# Mutations in a minibinder against a RuvB winged helix domain

The target is a bacterial RuvB C-terminal winged helix domain-containing protein.

Target sequence: MGIDRGGLDRLDQRILRSLTESFAGKAVGLNTLAAAVGEDPFNLEEQYEPFLLNNGFIQKTPRGRMATQRAFRHLGVPHPSLQEDAS

Starting binder: MLSAEEAAARRRARLLVGFILHFRRRARAPGQDDSVTLRYIKSLEDKYPEVRYYLAPLRRRLQ

Folding the sequences together gives this model.
């Protein structure tokens, strides 16, 4: 109990909610994200990020981690900048 | 007898085994092999070469 239909546990969901809502899809550094979700940066980077990356919920850029469109859709969070025609 | 370096490597490996099993529970779909989990293990072994000896039994079991 505690793993949703996308394979996400409670902390996974908190990470994605932080990146989608609090940071509005912007790229976030490891230590900033860890502080925001109340997690040890080592656990975040080594335990949680690999799954989220592999399943396309986050991406890593030179500026940090950011939620993907899949993360917004999974949580039902409107993307503040995704008003573009996706055709 | 374990050296200090070997004891530290063993402690890290125990932590990483937990991460691997947690990853596997989230990653594995019914009927799917463990290829994604094996890639994750390899990335950990590359990043922390000192744990390679301790992770090898788990990696072999999943192969």

All structures and binding outcomes here are computer predictions, not measurements.

1. With L16E+K47R, the predicted association with the target deteriorates sharply relative to the starting design, which serves as the reference. The binder's L16 originally grazes target F42, while its K47 forms salt bridges with target E45 and E46. The mutant cannot be placed reliably, so its contacts are unknown. A glutamate may be unwelcome beside an aromatic ring on an acidic surface, but either mutation could be responsible.

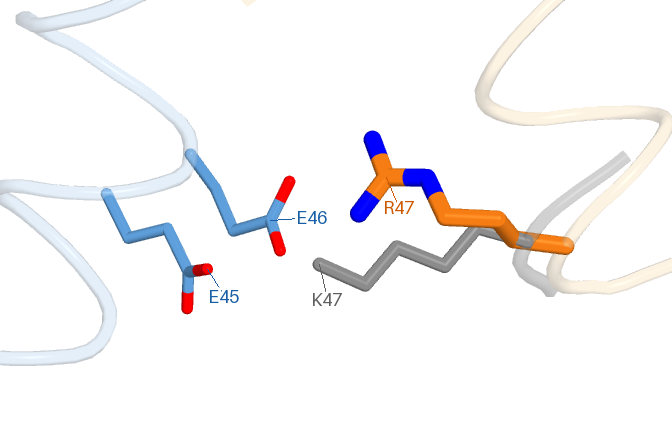
K47R is overlaid on the reference pose near target E45 and E46, with the old side chain gray, the new one orange and target residues blue. In every panel, a dashed line is a polar contact in that particular model; the text follows the consensus of the predictions, so the two can differ.

2. L15V+K47E is predicted to make the binder bind far worse. In the reference, binder L15 rests against target F42, which the shorter valine may not reach. K47E reverses the charge facing target E45 and E46, plausibly turning attraction into repulsion. No dependable model of the complex emerges to confirm either explanation.

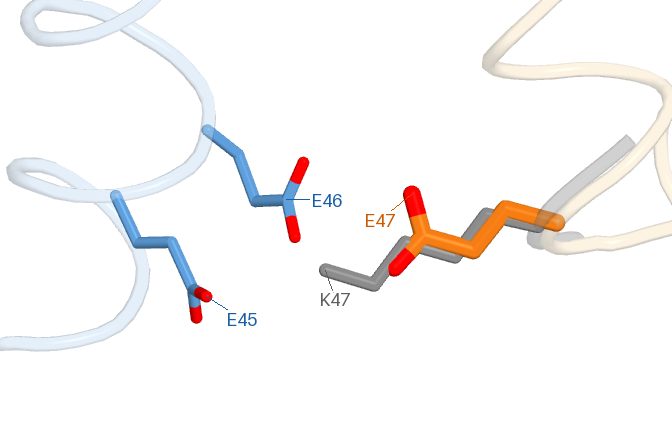
K47E is overlaid on the reference pose beside target E45 and E46.

3. In the model, R26H+K47R seems highly unfavorable to binding when placed in the reference. Binder R26 forms a salt bridge with target D12, donates a hydrogen bond to the backbone of target Q47 and lies against target F51. Histidine, shorter and mostly uncharged, is unlikely to do all this. The mutant's position is uncertain, however, and K47R may share the blame.

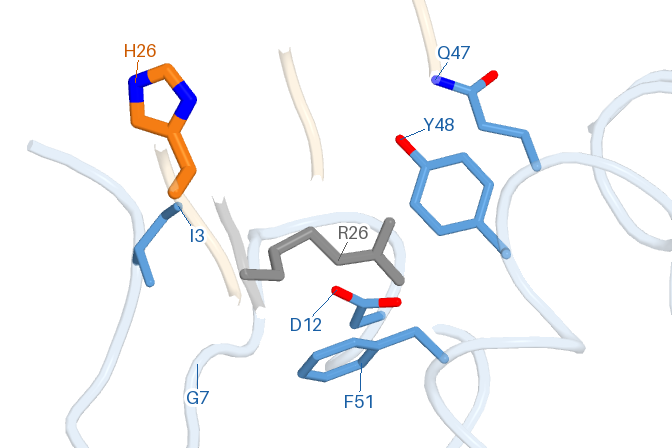
R26H is superimposed on the reference pose among target residues including D12, Q47 and F51.

4. With R12T+L44F, the binder is expected to bind much less avidly. Binder R12 makes only glancing contact with target F42, as binder L44 does with target E46, yet the mutant has no well-defined placement. Such light contacts do not explain the loss. Threonine may weaken the binder's first helix, or phenylalanine may crowd the packing around its second.

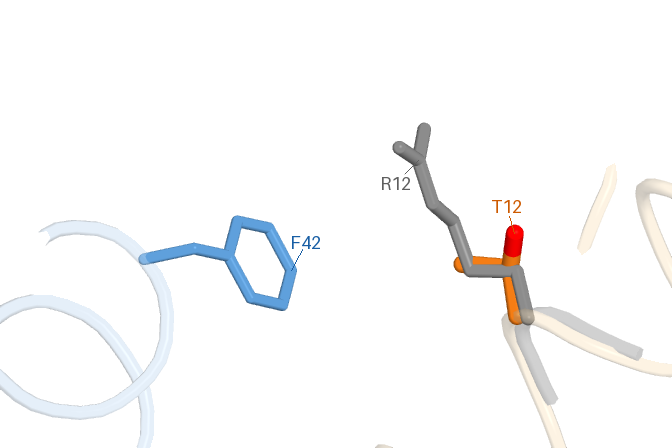
R12T is overlaid on the reference pose near target F42.

5. With H22Y+P30I, the computed association improves greatly. Binder H22 hydrogen-bonds to target D9 and Q47 and leans on target Q47 and Y48, whereas tyrosine keeps just the bond to D9. Binder P30 has no lasting contact, but isoleucine settles against G6 in a target loop, and binder Q32 gains a hydrogen bond to target N55. Replacing proline may let the end of the first helix fit more closely, although neither mutation is tested alone. This design becomes the reference.

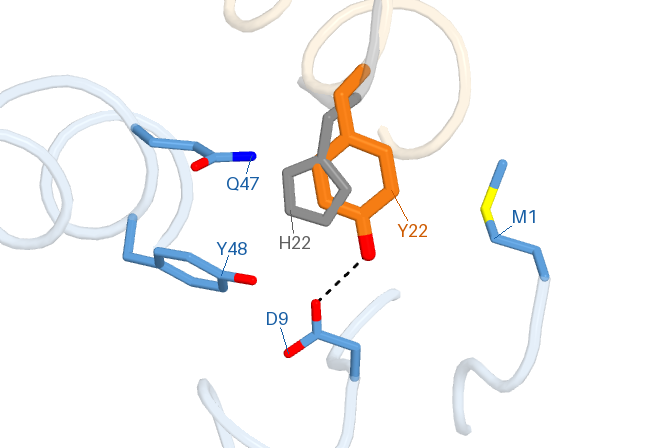
H22Y is shown with target M1, D9, Q47 and Y48.

6. R26M+R39Q makes the binder bind far worse in the prediction, leaving its placement unresolved. Methionine could preserve the nonpolar contact of binder R26 with target F51, but not its bonds to target D12 and the Q47 backbone. Binder R39 only brushes target N54, so the loss of R26 is the likelier cause.

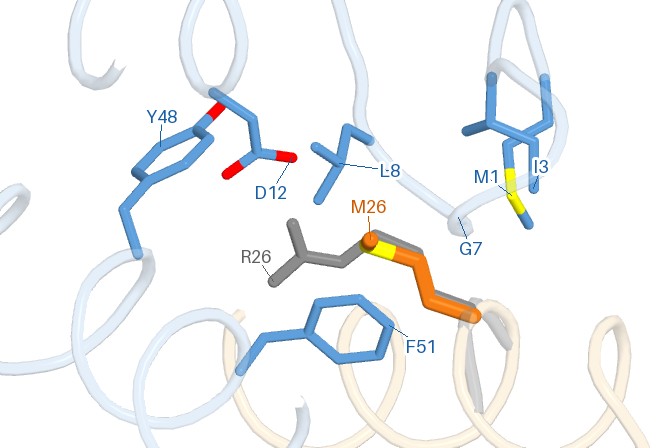
R26M is overlaid on the reference pose among target residues including D12, Y48 and F51.

7. Placed in the reference, Y22R+Q32E seems unfavorable to predicted binding. The new arginine turns the hydrogen bond with target D9 into a salt bridge and lies along target Q47 and Y48. In the binder's loop, E32 loses the hydrogen bond that glutamine makes to target N55. That loss may outweigh the gains, or arginine may fit less well than tyrosine. An added salt bridge does not guarantee a better design.

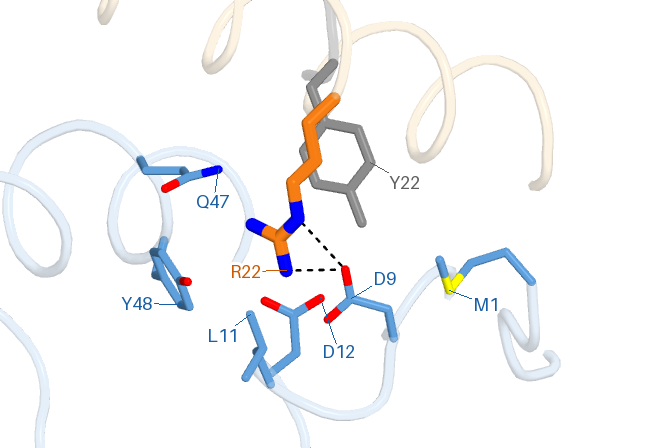
Y22R is shown with target residues including D9, Q47 and Y48.

8. With Y22W+Q32E, the modelled binder may well bind far less avidly. The reference's hydrogen bonds from binder Y22 to target D9 and from binder Q32 to target N55 are at stake, and the mutant yields no trustworthy complex. Trial 7 shares Q32E and loses less, which suggests that bulky tryptophan suits the site beside D9 less well than flexible, positive arginine.

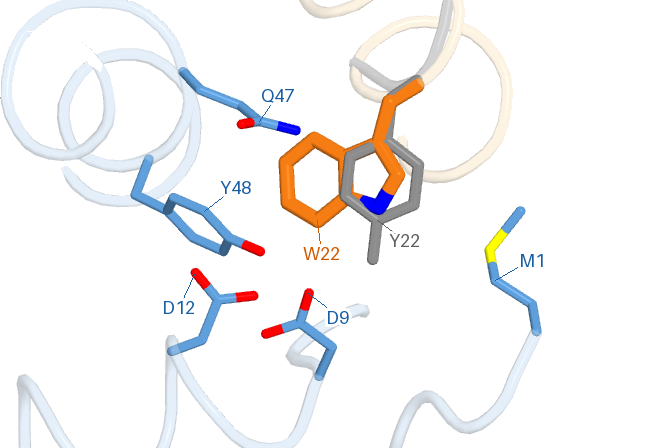
Y22W is superimposed on the reference pose near target M1, D9, D12, Q47 and Y48.

9. With R11E+R39S, the predicted association improves. Binder position 11 has no persistent target contact before or after, and serine gives up the faint contact of binder R39 with target N54, so direct contacts do not explain the gain. Both mutations reduce the positive charge of an arginine-rich binder, perhaps easing repulsion within its helices. Both are carried into the new reference.

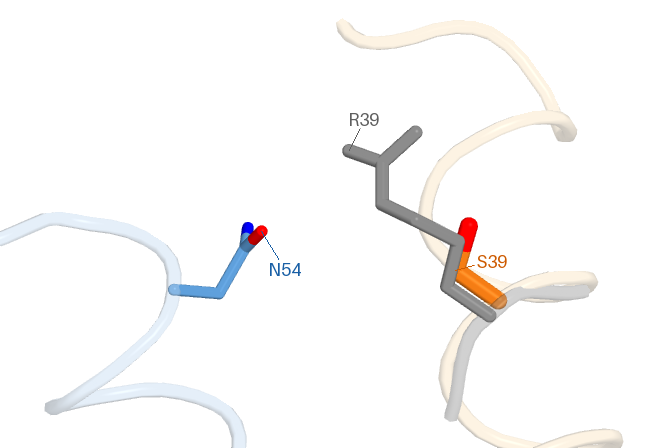
R39S is shown near target N54.

10. F19H+Y22L is computed to make the binder bind much worse. Binder F19 nestles against F42, N43, E46 and Q47 on a target helix, where a smaller, more polar histidine would probably pack less well. Leucine also lacks the hydroxyl with which binder Y22 can bond to target D9. The mutant's contacts cannot be assigned with confidence.

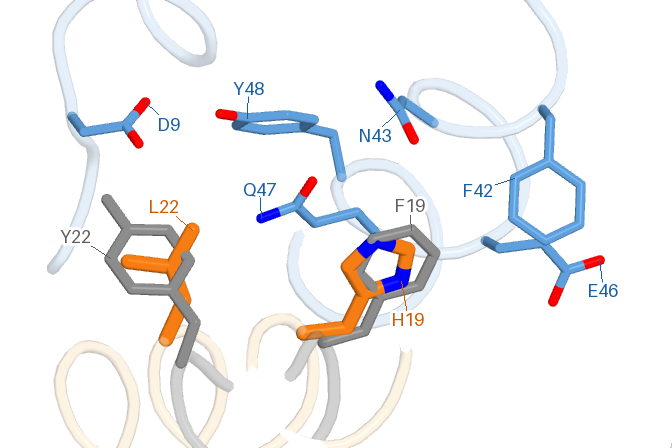
F19H+Y22L is shown with target D9, F42, N43, E46, Q47 and Y48.

11. In the reference, L44Y+Y48F appears strongly unfavorable to computed binding. Binder Y44 gains a hydrogen bond to the backbone of target E46, a residue that leucine only skims. Binder Y48, however, originally presses against target F42 and E46 and hydrogen-bonds to E46, and phenylalanine retains only a slight touch on E46. Binder F19 also loses its packing against target N43. The missing hydroxyl may matter, or the larger residue at position 44 may displace its neighbors.

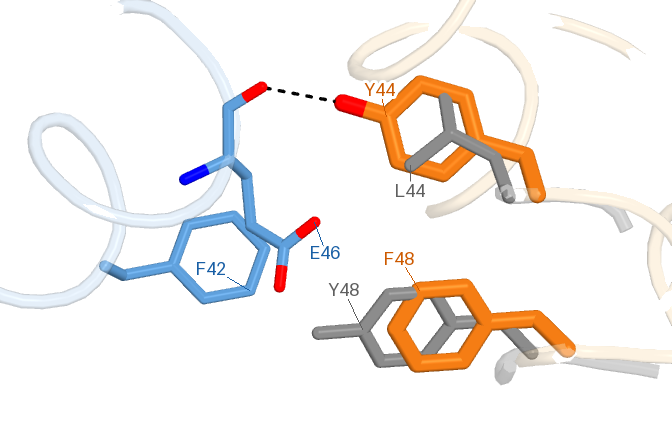
L44Y+Y48F is shown beside target F42 and E46.

12. With F19G+K47R, the binder is predicted to bind far less avidly. Glycine reduces the broad contact of binder F19 with the target helix to a trace at Q47, and may also loosen the binder's own helix. Binder R47 keeps the salt bridge to target E46 but not to E45. Elsewhere, binder L15, R25 and R26 lose their packing against target F42, M1 and I3, respectively. New contacts, from the binder's L15 backbone to target Q47 and from binder Y22 to target Y48, apparently fail to compensate.

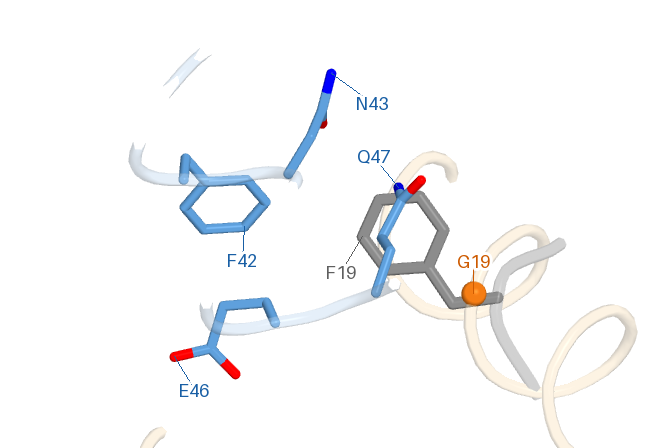
F19G is shown with target F42, N43, E46 and Q47.

13. With R26G+I30L, the modelled association deteriorates severely, and no convincing arrangement is found. Glycine removes the side chain that links binder position 26 to target I3, D12, Q47 and F51. Binder I30 now lies only loosely against target R5, G6, G7, F51 and N55, and leucine is a mild change there, so R26G is the more probable cause.

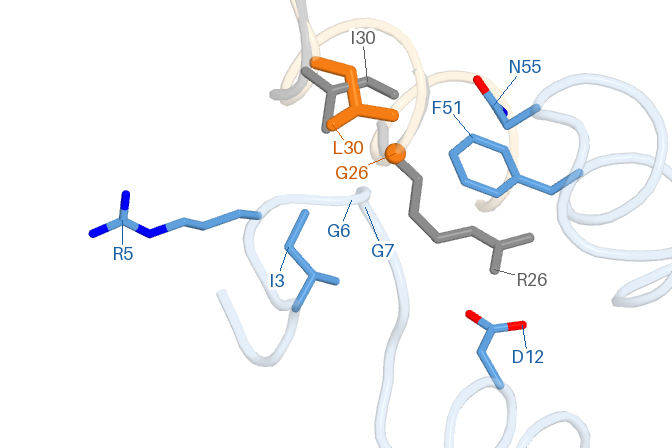
R26G+I30L is overlaid on the reference pose near target residues including I3, G6, D12 and F51.

14. Q32Y+V36T is expected to make the binder bind worse. Binder Y32 preserves a hydrogen bond to target N55 and adds packing against it, while binder T36 sits more closely against target N54 than valine does. These contacts do not account for the decline, and they show that a fuller interface need not be a more favorable one.

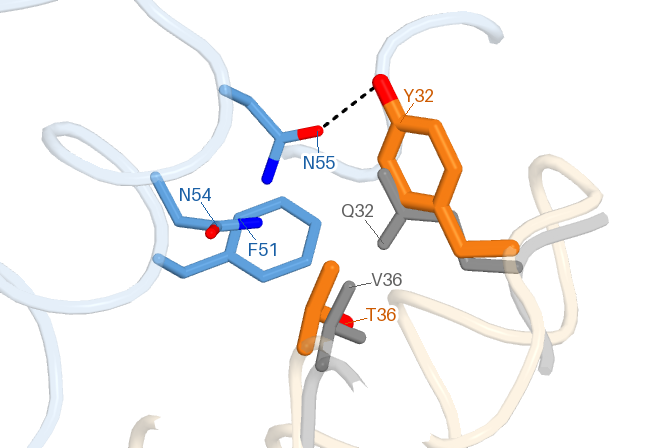
Q32Y+V36T is shown with target F51, N54 and N55.

15. The prediction suggests that Y22R+I30T, placed in the reference, is very unfavorable to binding. Binder R22 again replaces the hydrogen bond to target D9 with a salt bridge. Binder T30 still grazes target R5, G6 and G7 but no longer reaches F51 or N55, and binder R25 and R26 lose their packing against target M1 and I3. A smaller, polar residue at position 30 may support this end of the interface poorly, though Y22R could contribute.

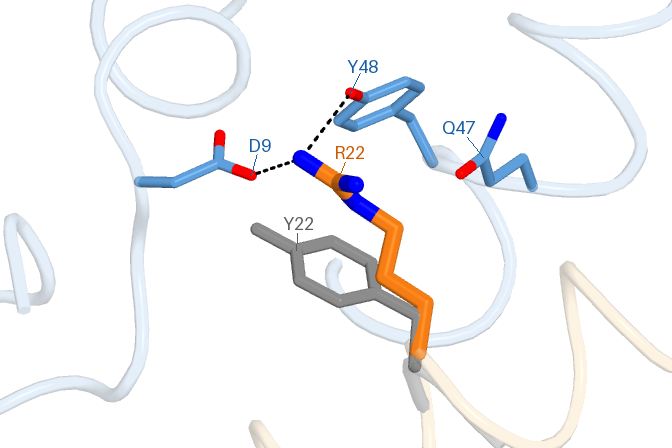
Y22R is shown beside target D9, Q47 and Y48.

16. With F19I+R26M, the binder may well bind much less avidly, according to the model, which cannot settle on a bound position. Isoleucine lacks the flat ring that binder F19 lays against the target helix near F42 and E46. Methionine, as in trial 6, cannot reproduce the bonds from binder R26 to target D12 and Q47. Either loss could be responsible.

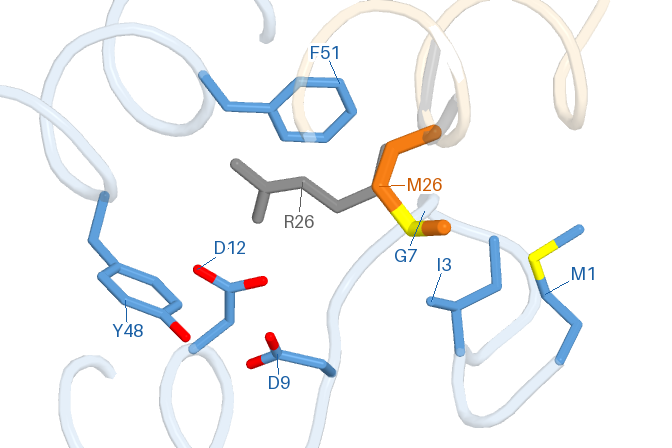
R26M is superimposed on the reference pose among target residues including I3, D12 and F51.

The best design overall comes from trial 9. It carries R11E+H22Y+P30I+R39S and is predicted to bind far better than the starting design, with a confidently modelled interface.

Final binder: MLSAEEAAARERARLLVGFILYFRRRARAIGQDDSVTLSYIKSLEDKYPEVRYYLAPLRRRLQ

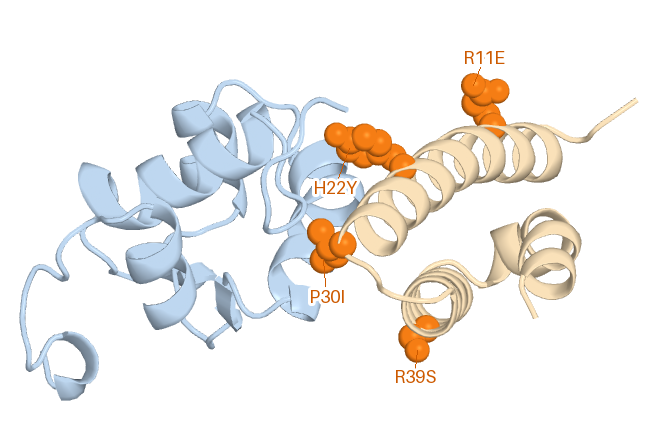
The final complex shows the target in pale blue and the binder in pale orange, with the side chains changed by R11E+H22Y+P30I+R39S as orange spheres.

The predictions favor a binder whose first helix presents a nonpolar face: L15 and L16 against target F42, the ring of F19 against target F42, N43, E46 and Q47, and F23 against target P50, F51 and N54. Around this face, they favor positive side chains opposite the target's acids, namely binder R26 at D12 and binder K47 at E45 and E46. Hydrogen bonds complete the interface, from binder Y22 to target D9, binder Q32 to target N55, and binder Y40 and Y48 to the backbone and side chain of target E46. Binder R25 and I30 add contact with the target's N-terminal loop.

Y22 with I30, and E11 with S39, are favored as pairs, since no mutation is tested singly. With the same caution, the predictions argue against shrinking binder F19, replacing R26 or K47, removing the hydroxyl of binder Y48, or making L16 or I30 polar. Preserving these side chains appears to count for more than adding contacts at the rim.